# Minibinder variants against an Aquirufa DUF1330 protein

Target, a DUF1330 domain-containing protein from Aquirufa (possibly a single domain of it): MNRLQFYFKAQTAHGLHSPSIYSLYCEVLNPYLKGQLSYSQLKEALANRYSDCTIMEIQSYKDIAKIPQNTILLFEKPHSQEKIWNEIHSHEGVIQTVDLFDLGILFLKPICPKQHFYLRKMD

Starting minibinder, 82 residues: PDALERFVDENPQIESPEDRRAVLRELVRRLDRFLVRLRKAKPENFDDYGDEFERIMSLVERALPDSPELQARPNEVAEIVQ

Co-folded model of the target and the binder:
């Protein structure tokens, strides 16, 4: 998917009905997308918000079944590896997934229904 | 940032009807020029147009979020990239 297609597929706060995703978007993801948080500050914000979770960066497909469920995965440039990205976020062991176009975020904790979100910047 | 962007940054609410019309005219012109270029582009190159489109739409949403004339053009972009 290209950036133009992504723009029309993605939601902002106006389309988010889950209180937990809405809160994550407004407090962390949108500030990051607006350039108010660096990538390093994004990781820190996620670690503080999910203090029982470990942040792990991945570059390619991994065996998801071997990764602890208290892990948040960060996947750079998911649309440059679309086949791998689609396989990862559709995996049964990956619960909540967020596509920010240039970054994928995957939550492995089984505390909510499996959902995939496309989220873009809201000014 | 260009002159329009500076104006919109400095004026979060454009109250003057004359200024609203001038901003509307300029944003319509930018979207129409964008559409001319997009219609000539190959689908494999659409990714190169994303940043420019997002920049225009950021101005639309900040300056004139409810303008009907500015709704039709983004809808045409959506149809092209489907």
């Amino acid at each position: 998917m290209n950036r133009l297609q992504f723009y029309f597929k993605a939601q902002t706060a106006h389309g988010l009905h889950s209180p937990s995703i809405y809160s994550l978007y407004c407090e962390v993801l949108n500030p990051y997308l607006k350039g108010q948080l660096s990538y390093s500050q994004l990781k820190e914000a996620l670690a503080n918000r999910y203090s029982d979770c470990t942040i792990m960066e991945i570059q390619s497909y991994k065996d998801i079944a071997k990764i602890p469920q208290n892990t948040i995965l960060l996947f750079e440039k998911p649309h440059s590896q679309e086949k791998i990205w689609n396989e990862i976020h559709s995996h049964e062991g990956v619960i909540q997934t967020v596509d920010l176009f240039d970054l994928g975020i995957l939550f492995l904790k089984p505390i909510c229904p499996k959902q995939h979100f496309y989220l873009r910047k809201m000014d | 940032p260009d002159a329009l962007e500076r104006f919109v940054d400095e004026n979060p609410q454009i109250e003057s009807p004359e200024d609203r019309r001038a901003v509307l005219r300029e944003l319509v012109r930018r979207l129409d020029r964008f559409l001319v270029r997009l219609r000539k582009a190959k689908p494999e190159n659409f990714d190169d147009y994303g940043d420019e489109f997002e920049r225009i739409m950021s101005l639309v949403e900040r300056a004139l979020p409810d303008s009907p004339e500015l709704q039709a053009r983004p809808n045409e972009v959506a149809e092209i990239v489907q």

The site is a helical stretch near the target's N-terminus, bearing Arg3, Leu4, Gln5, Tyr7 and Phe8, together with loop residues such as Asn2 and Asp123. The starting binder meets it mainly through helices 3 and 4, with helix 2 reaching target Leu4. Every structure and binding outcome described here is a computational prediction, not a measurement.

Each variant makes one or two swaps in the template, meaning the best binder so far.

1. The pair p.Val28Ala and p.Ala78Lys is predicted to be advantageous. Binder position 28, in helix 2, has no lasting contact with the target before or after. Position 78, in helix 4, rests against target Phe8 with either residue. Lysine's long hydrocarbon stem may cover the ring better than a methyl group does, but neither swap can be credited alone. Both enter the template.

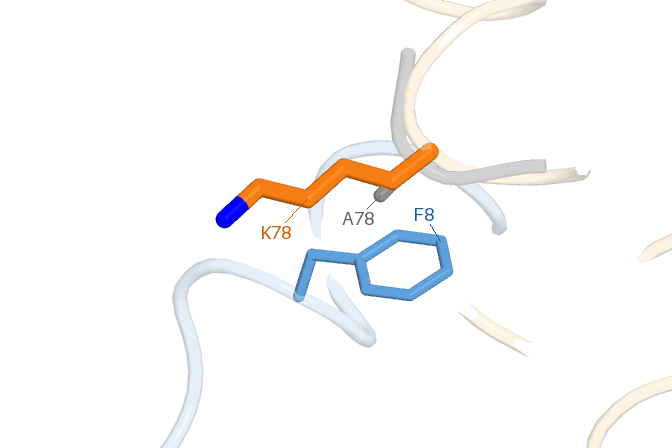
The p.Ala78Lys swap beside target Phe8, with the old side chain in gray, the new one in orange and the target residue in blue. These views use one predicted model apiece and draw its polar contacts as dashes; the discussion ignores those that don't recur across predictions.

2. With p.Phe46Ile, the design is a poorer predicted binder. Binder Phe46, in helix 3, lies against target Asn2 and Leu4, while isoleucine here reaches only Asn2. A smaller, branched side chain probably fits this surface less well than a broad ring. Phe46 stays.

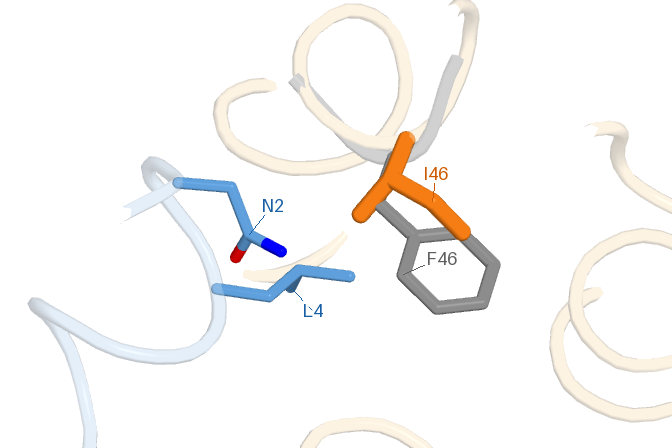
The p.Phe46Ile swap with target Asn2 and Leu4.

3. The swap p.Pro74Val is predicted to stabilize the complex. Both residues contact target Phe8 from helix 4, and the gains appear elsewhere. Binder Phe34 now meets target Leu4, and binder Glu61 gains a hydrogen bond to target Tyr7 and a salt bridge to target Arg120. Removing proline's backbone constraint may let the helices settle differently. Val74 is carried forward.

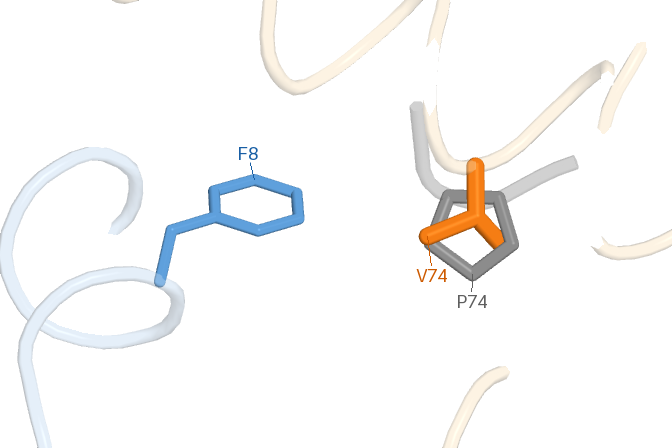
Close-up of p.Pro74Val and target Phe8.

4. In helix 2, p.Leu38Phe is expected to hurt badly. Position 38 still contacts target Leu4, but binder Phe34 and Phe46 both lose touch with that residue. The larger ring plausibly crowds the hydrophobic side chains gathered around it. The template keeps Leu38.

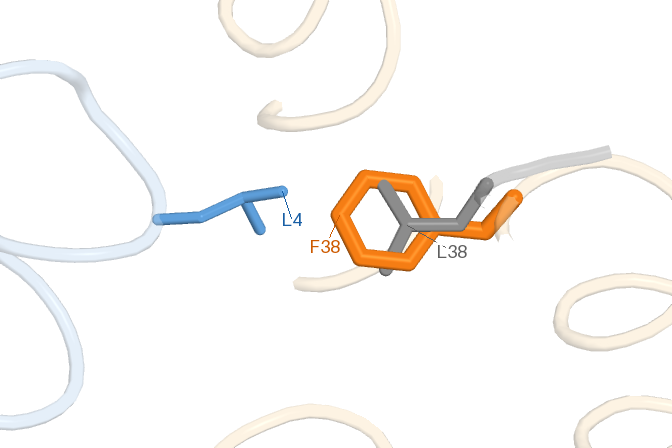
The p.Leu38Phe swap next to target Leu4.

5. Together, p.Glu61Tyr and p.Lys78Ile are predicted to be strongly damaging. Binder Glu61 hydrogen-bonds to target Tyr7 and pairs with target Arg120, whereas tyrosine only grazes them. Ile78 keeps the contact with target Phe8, and binder Phe34 loses target Leu4. Bulk at 61 or branching near the backbone at 78 could be responsible, and this variant cannot separate them. Neither is kept.

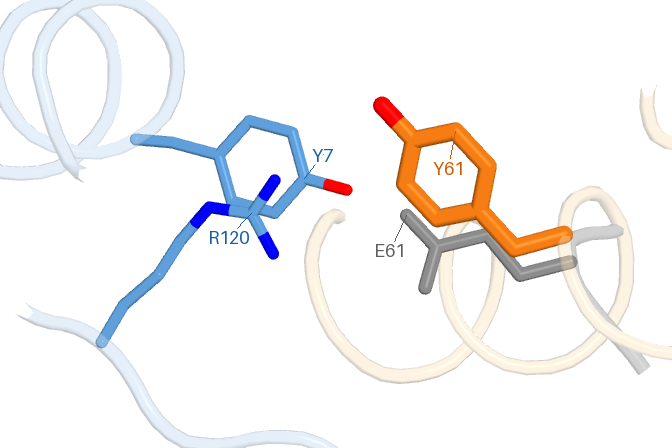
The p.Glu61Tyr swap with target Tyr7 and Arg120.

6. Made again, now in the template containing Val74, p.Phe46Ile is predicted to destabilize the complex. This time isoleucine contacts both target Asn2 and Leu4, just as phenylalanine does, so the contacts alone do not explain the result. The ring may simply cover the same partners more fully. The template is unchanged.

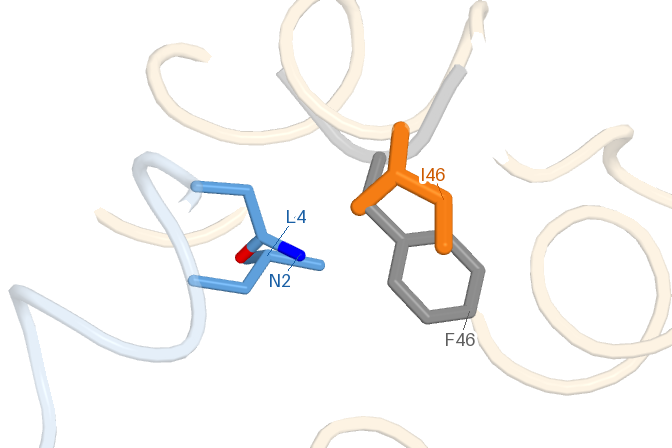
Target Asn2 and Leu4 around the p.Phe46Ile swap.

7. Combining p.Phe53Ile and p.Met57Leu gives a far poorer predicted binder. In the template's helix 3, Phe53 sits against target Leu4, Tyr7 and Phe8, and Met57 lies on target Tyr7. The variant cannot be placed reliably on the target, so its contacts are unknown. Both replacements are hydrophobic, which suggests that shape matters at one or both positions. The pair is dropped.

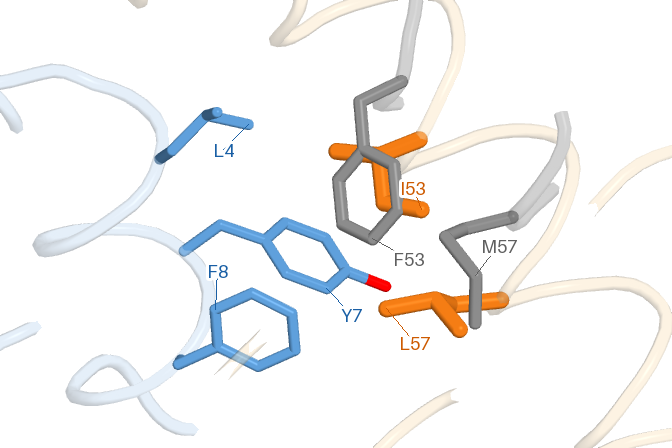
The p.Phe53Ile and p.Met57Leu swaps with target Leu4, Tyr7 and Phe8.

8. The variant with p.Phe46Tyr and p.Phe53Ala is predicted to destabilize the complex severely. No dependable bound arrangement emerges. Tyrosine adds a hydroxyl to the ring that meets target Asn2 and Leu4, while alanine removes the ring that spans target Leu4, Tyr7 and Phe8. Losing binder Phe53 seems the likelier cause, though that swap is not tested alone. Both phenylalanines remain.

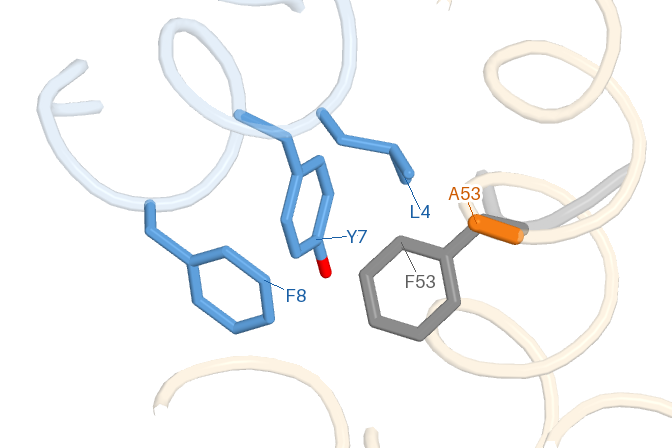
Close-up of p.Phe53Ala with target Leu4, Tyr7 and Phe8.

9. In helix 3, p.Glu61Leu is predicted to be tolerated, with no clear gain or loss. Leucine gives up the hydrogen bond to target Tyr7 and the salt bridge to target Arg120, and merely brushes Tyr7. Binder Phe34 also loses target Leu4. The polar contacts may bring little net benefit, perhaps because water competes for the same groups. The template retains Glu61.

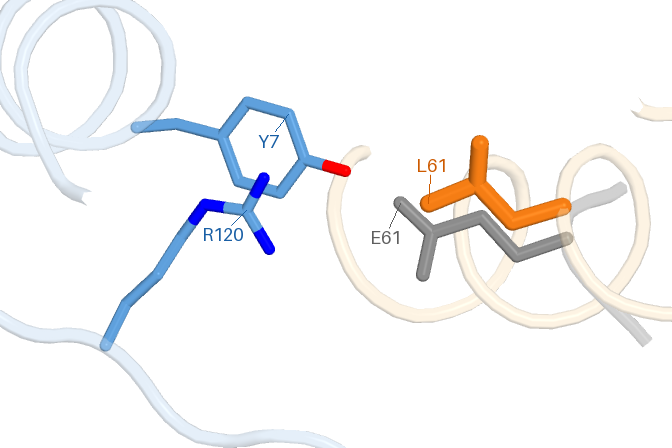
The p.Glu61Leu swap beside target Tyr7 and Arg120.

10. The swap p.Met57Ile is expected to hurt considerably. Isoleucine still touches target Tyr7, but binder Glu54 loses its contact with that ring, and binder Phe34 loses target Leu4. Methionine is long and flexible, whereas isoleucine branches at the beta carbon, which may keep helix 3 from seating as well. Met57 stays.

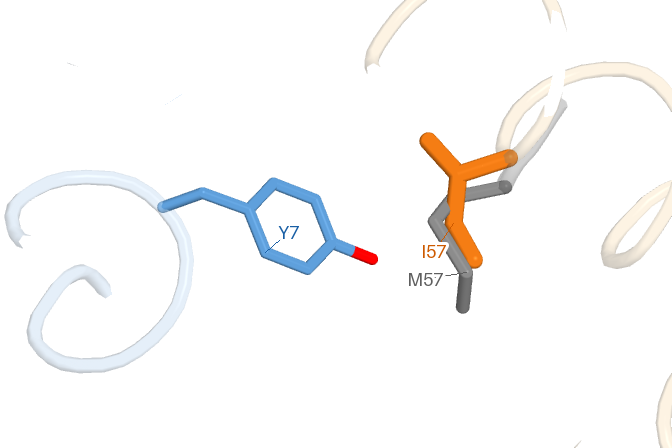
The p.Met57Ile swap and target Tyr7.

11. With p.Asp47Ala, the design is a much poorer predicted binder. Binder Asp47, in helix 3, contacts target Asn2 and Arg3 and hydrogen-bonds to the Arg3 backbone. Alanine's methyl group cannot make that bond and only skims Asn2, which binder Phe46 also loses. Aspartate probably anchors this end of the helix, and it remains in the template.

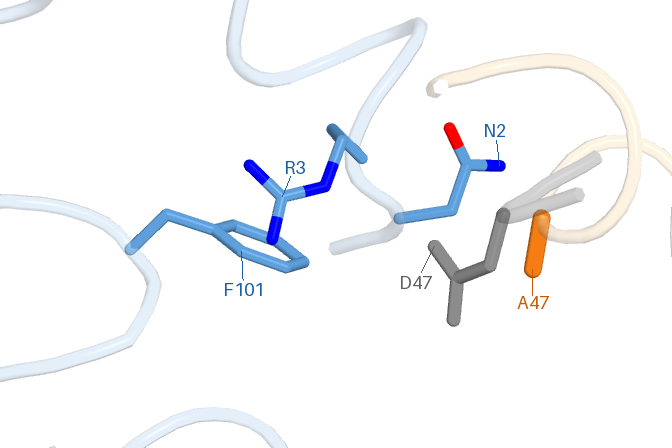
The p.Asp47Ala swap with target Asn2, Arg3 and Phe101.

12. In helix 3, p.Gly50Ala is expected to help. Glycine scarcely reaches target Arg3 and Leu4, while alanine rests against Arg3. The added methyl may fill a small gap, and alanine also favors a helix more than glycine does. The gain comes even though binder Phe34 and Leu38 lose target Leu4, suggesting that those contacts are dispensable. Ala50 joins the template.

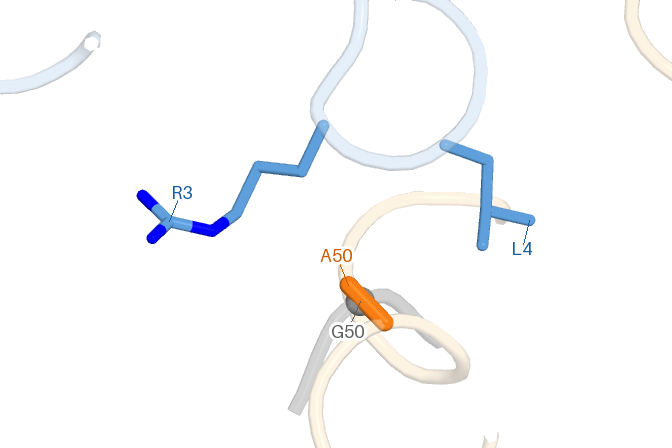
Close-up of p.Gly50Ala with target Arg3 and Leu4.

13. The swap p.Lys78Leu is predicted to be damaging. Either side chain lies against target Phe8, so the contacts offer no clear reason. Lysine may suit the position because its stem can touch the ring while its charged tip stays in water. Lys78 is kept.

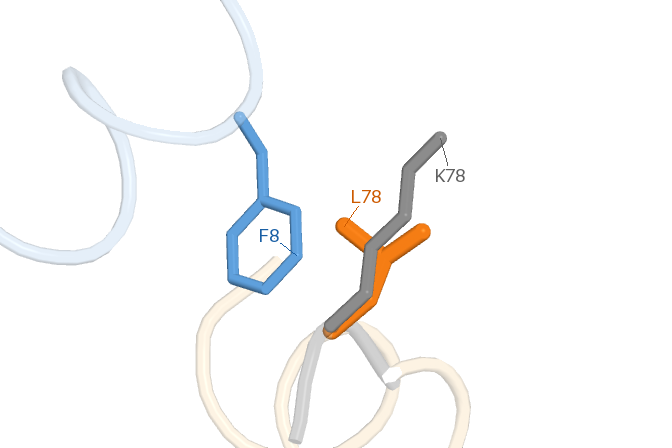
The p.Lys78Leu swap next to target Phe8.

14. Pairing p.Asp47Tyr with p.Glu54Tyr is predicted to destabilize the complex greatly. Binder Tyr47 makes no persistent target contact, forfeiting aspartate's bond to the target Arg3 backbone, and binder Phe46 loses target Asn2. Binder Tyr54 keeps the contact with target Tyr7, lies against Arg3 and forms its own bond to that residue's backbone, while binder Ala50 gains target Leu4. These additions apparently fail to offset the loss at 47, although Tyr54 could carry its own cost. Neither swap is adopted.

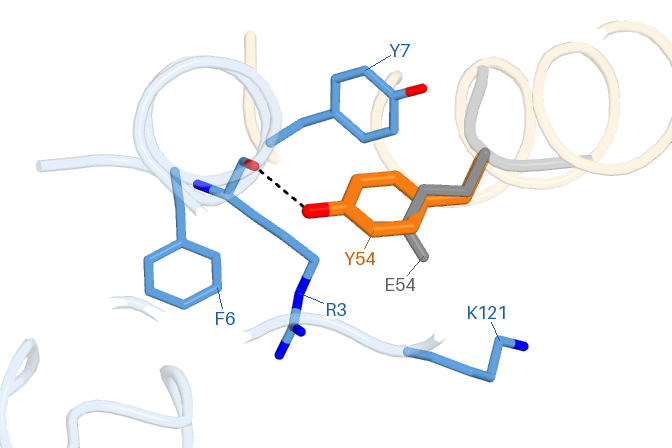
The p.Glu54Tyr swap among target Arg3, Phe6, Tyr7 and Lys121.

15. The p.Asp47Ser variant is a poorer predicted binder. Serine preserves the contact with target Arg3 and the hydrogen bond to its backbone, but no longer reaches target Asn2. A small hydroxyl side chain seems to do part of aspartate's job, with the carboxylate's reach or charge supplying the rest. Asp47 stays.

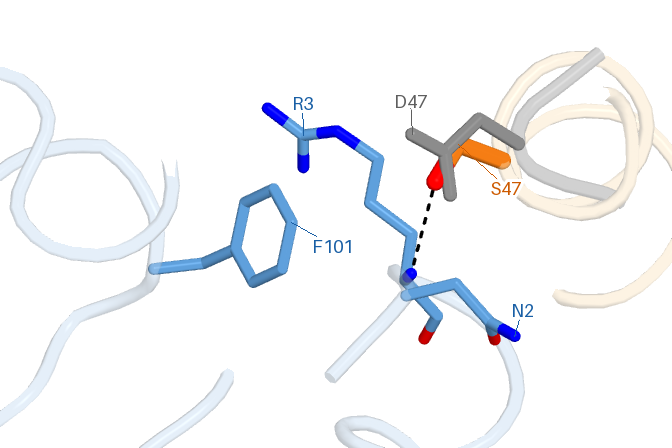
Target Asn2, Arg3 and Phe101 around the p.Asp47Ser swap.

16. Together, p.Glu61Pro and p.Val77Ala are expected to hurt severely. Proline abandons glutamate's bonds to target Tyr7 and Arg120, and alanine only grazes target Phe8, where valine sits firmly. Binder Val74 also loses Phe8, and binder Ser58 loses its hydrogen bond to target Asp123, although binder Ala50 gains target Leu4. Proline may distort helix 3, and alanine may leave Phe8 poorly covered, but their shares are unknown. Both are discarded.

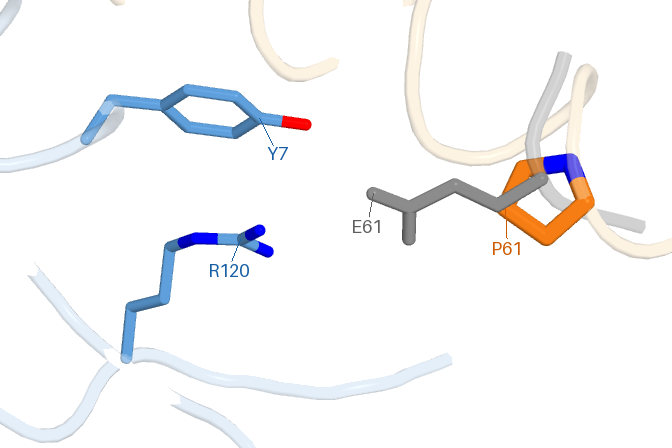
The p.Glu61Pro swap with target Tyr7 and Arg120.

17. The swap p.Glu61Val leaves predicted binding about the same. Valine has no stable contact with the target, so the hydrogen bond to target Tyr7 and the salt bridge to target Arg120 disappear. As with leucine here, this suggests that those bonds contribute little overall. The template still carries Glu61.

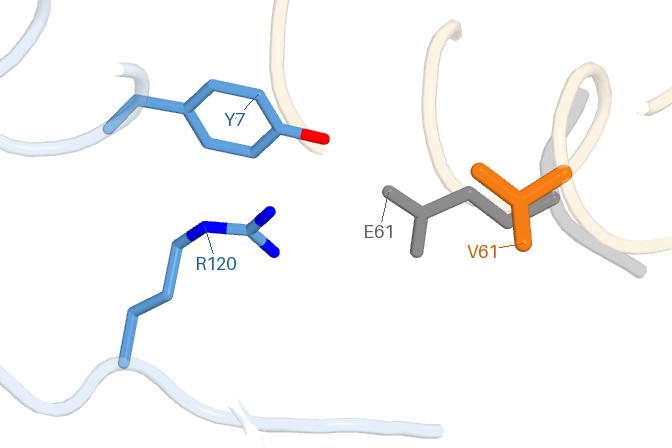
Close-up of p.Glu61Val with target Tyr7 and Arg120.

18. In helix 3, p.Met57Val is predicted to be highly damaging. Valine remains against target Tyr7, but binder Glu61 loses its bonds to target Tyr7 and Arg120. Since other variants shed those bonds without penalty, a likelier cause is the poor fit of a short, beta-branched residue at 57, as with isoleucine. Met57 is retained.

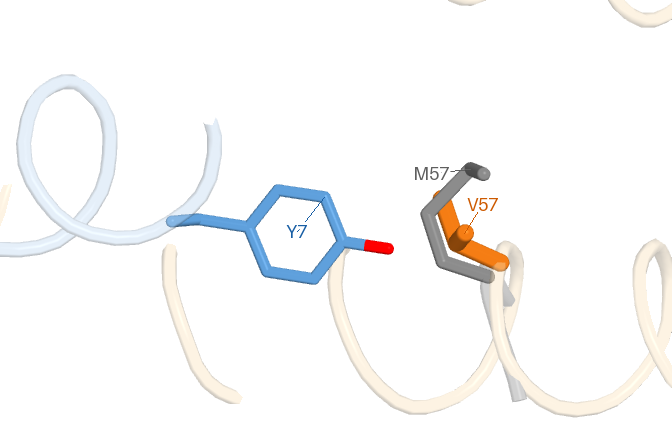
The p.Met57Val swap beside target Tyr7.

19. In helix 4, p.Val74Phe is predicted to destabilize the complex. Valine contacts target Phe8, and phenylalanine reaches target Tyr7 as well. The added contact does not account for the decline, though the ring may be too bulky to sit comfortably there. Val74 stays.

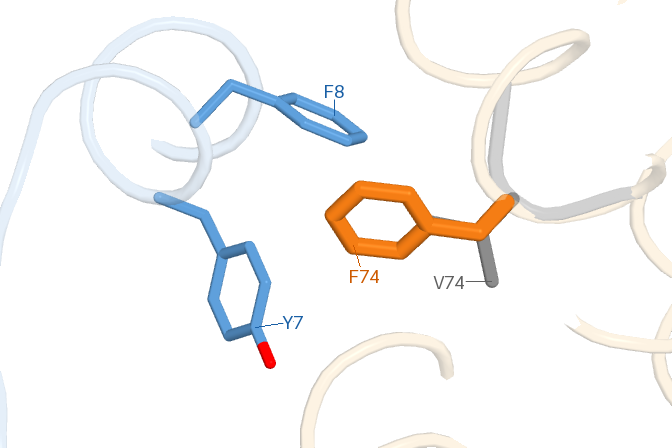
The p.Val74Phe swap with target Tyr7 and Phe8.

The best design overall is variant 12, which carries p.Val28Ala, p.Gly50Ala, p.Pro74Val and p.Ala78Lys. It is a far better predicted binder than the starting design, and its interface is modelled with confidence.

Final minibinder: PDALERFVDENPQIESPEDRRAVLRELARRLDRFLVRLRKAKPENFDDYADEFERIMSLVERALPDSPELQARVNEVKEIVQ

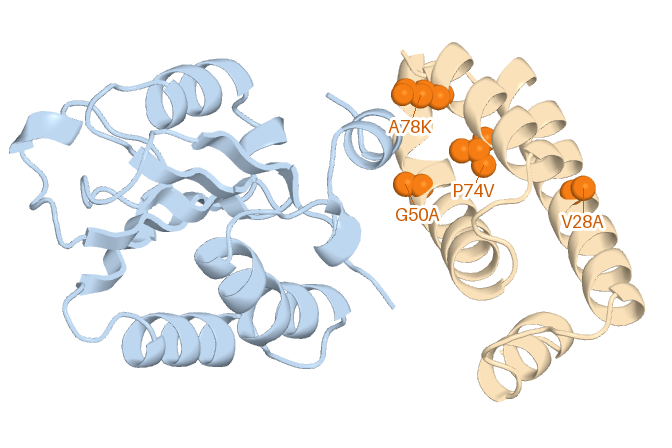
The whole final complex, with the target in pale blue, the binder in pale orange and the side chains that differ from the start as orange spheres.

Against this target, the predictions favor closely fitted hydrophobic packing around target Leu4, Tyr7 and Phe8, with a polar anchor on the target Arg3 backbone. On binder helix 3, that means phenylalanine at 46 and probably at 53, flexible methionine at 57 and alanine rather than glycine at 50. Aspartate at 47 supplies the anchor, with serine only a partial substitute. Binder Glu54 lies on target Tyr7 and binder Ser58 bonds to target Asp123, but neither is tested alone. Position 61 accepts glutamate, leucine or valine about equally.

On helix 4, the predictions favor valine over proline or phenylalanine at 74, and lysine over leucine at 78. These surround target Phe8 along with binder Val77 and Val81. Val81 also contacts target Leu4 and Gln5 and makes a backbone hydrogen bond to Gln5.

The swaps predicted to be worth avoiding are beta-branched residues at 46 or 57, phenylalanine at 38 or 74, and loss of the hydrogen-bonding group at 47. Removing the ring at 53, shrinking Val77 and placing proline or tyrosine at 61 are also suspect, although that evidence comes only from paired swaps.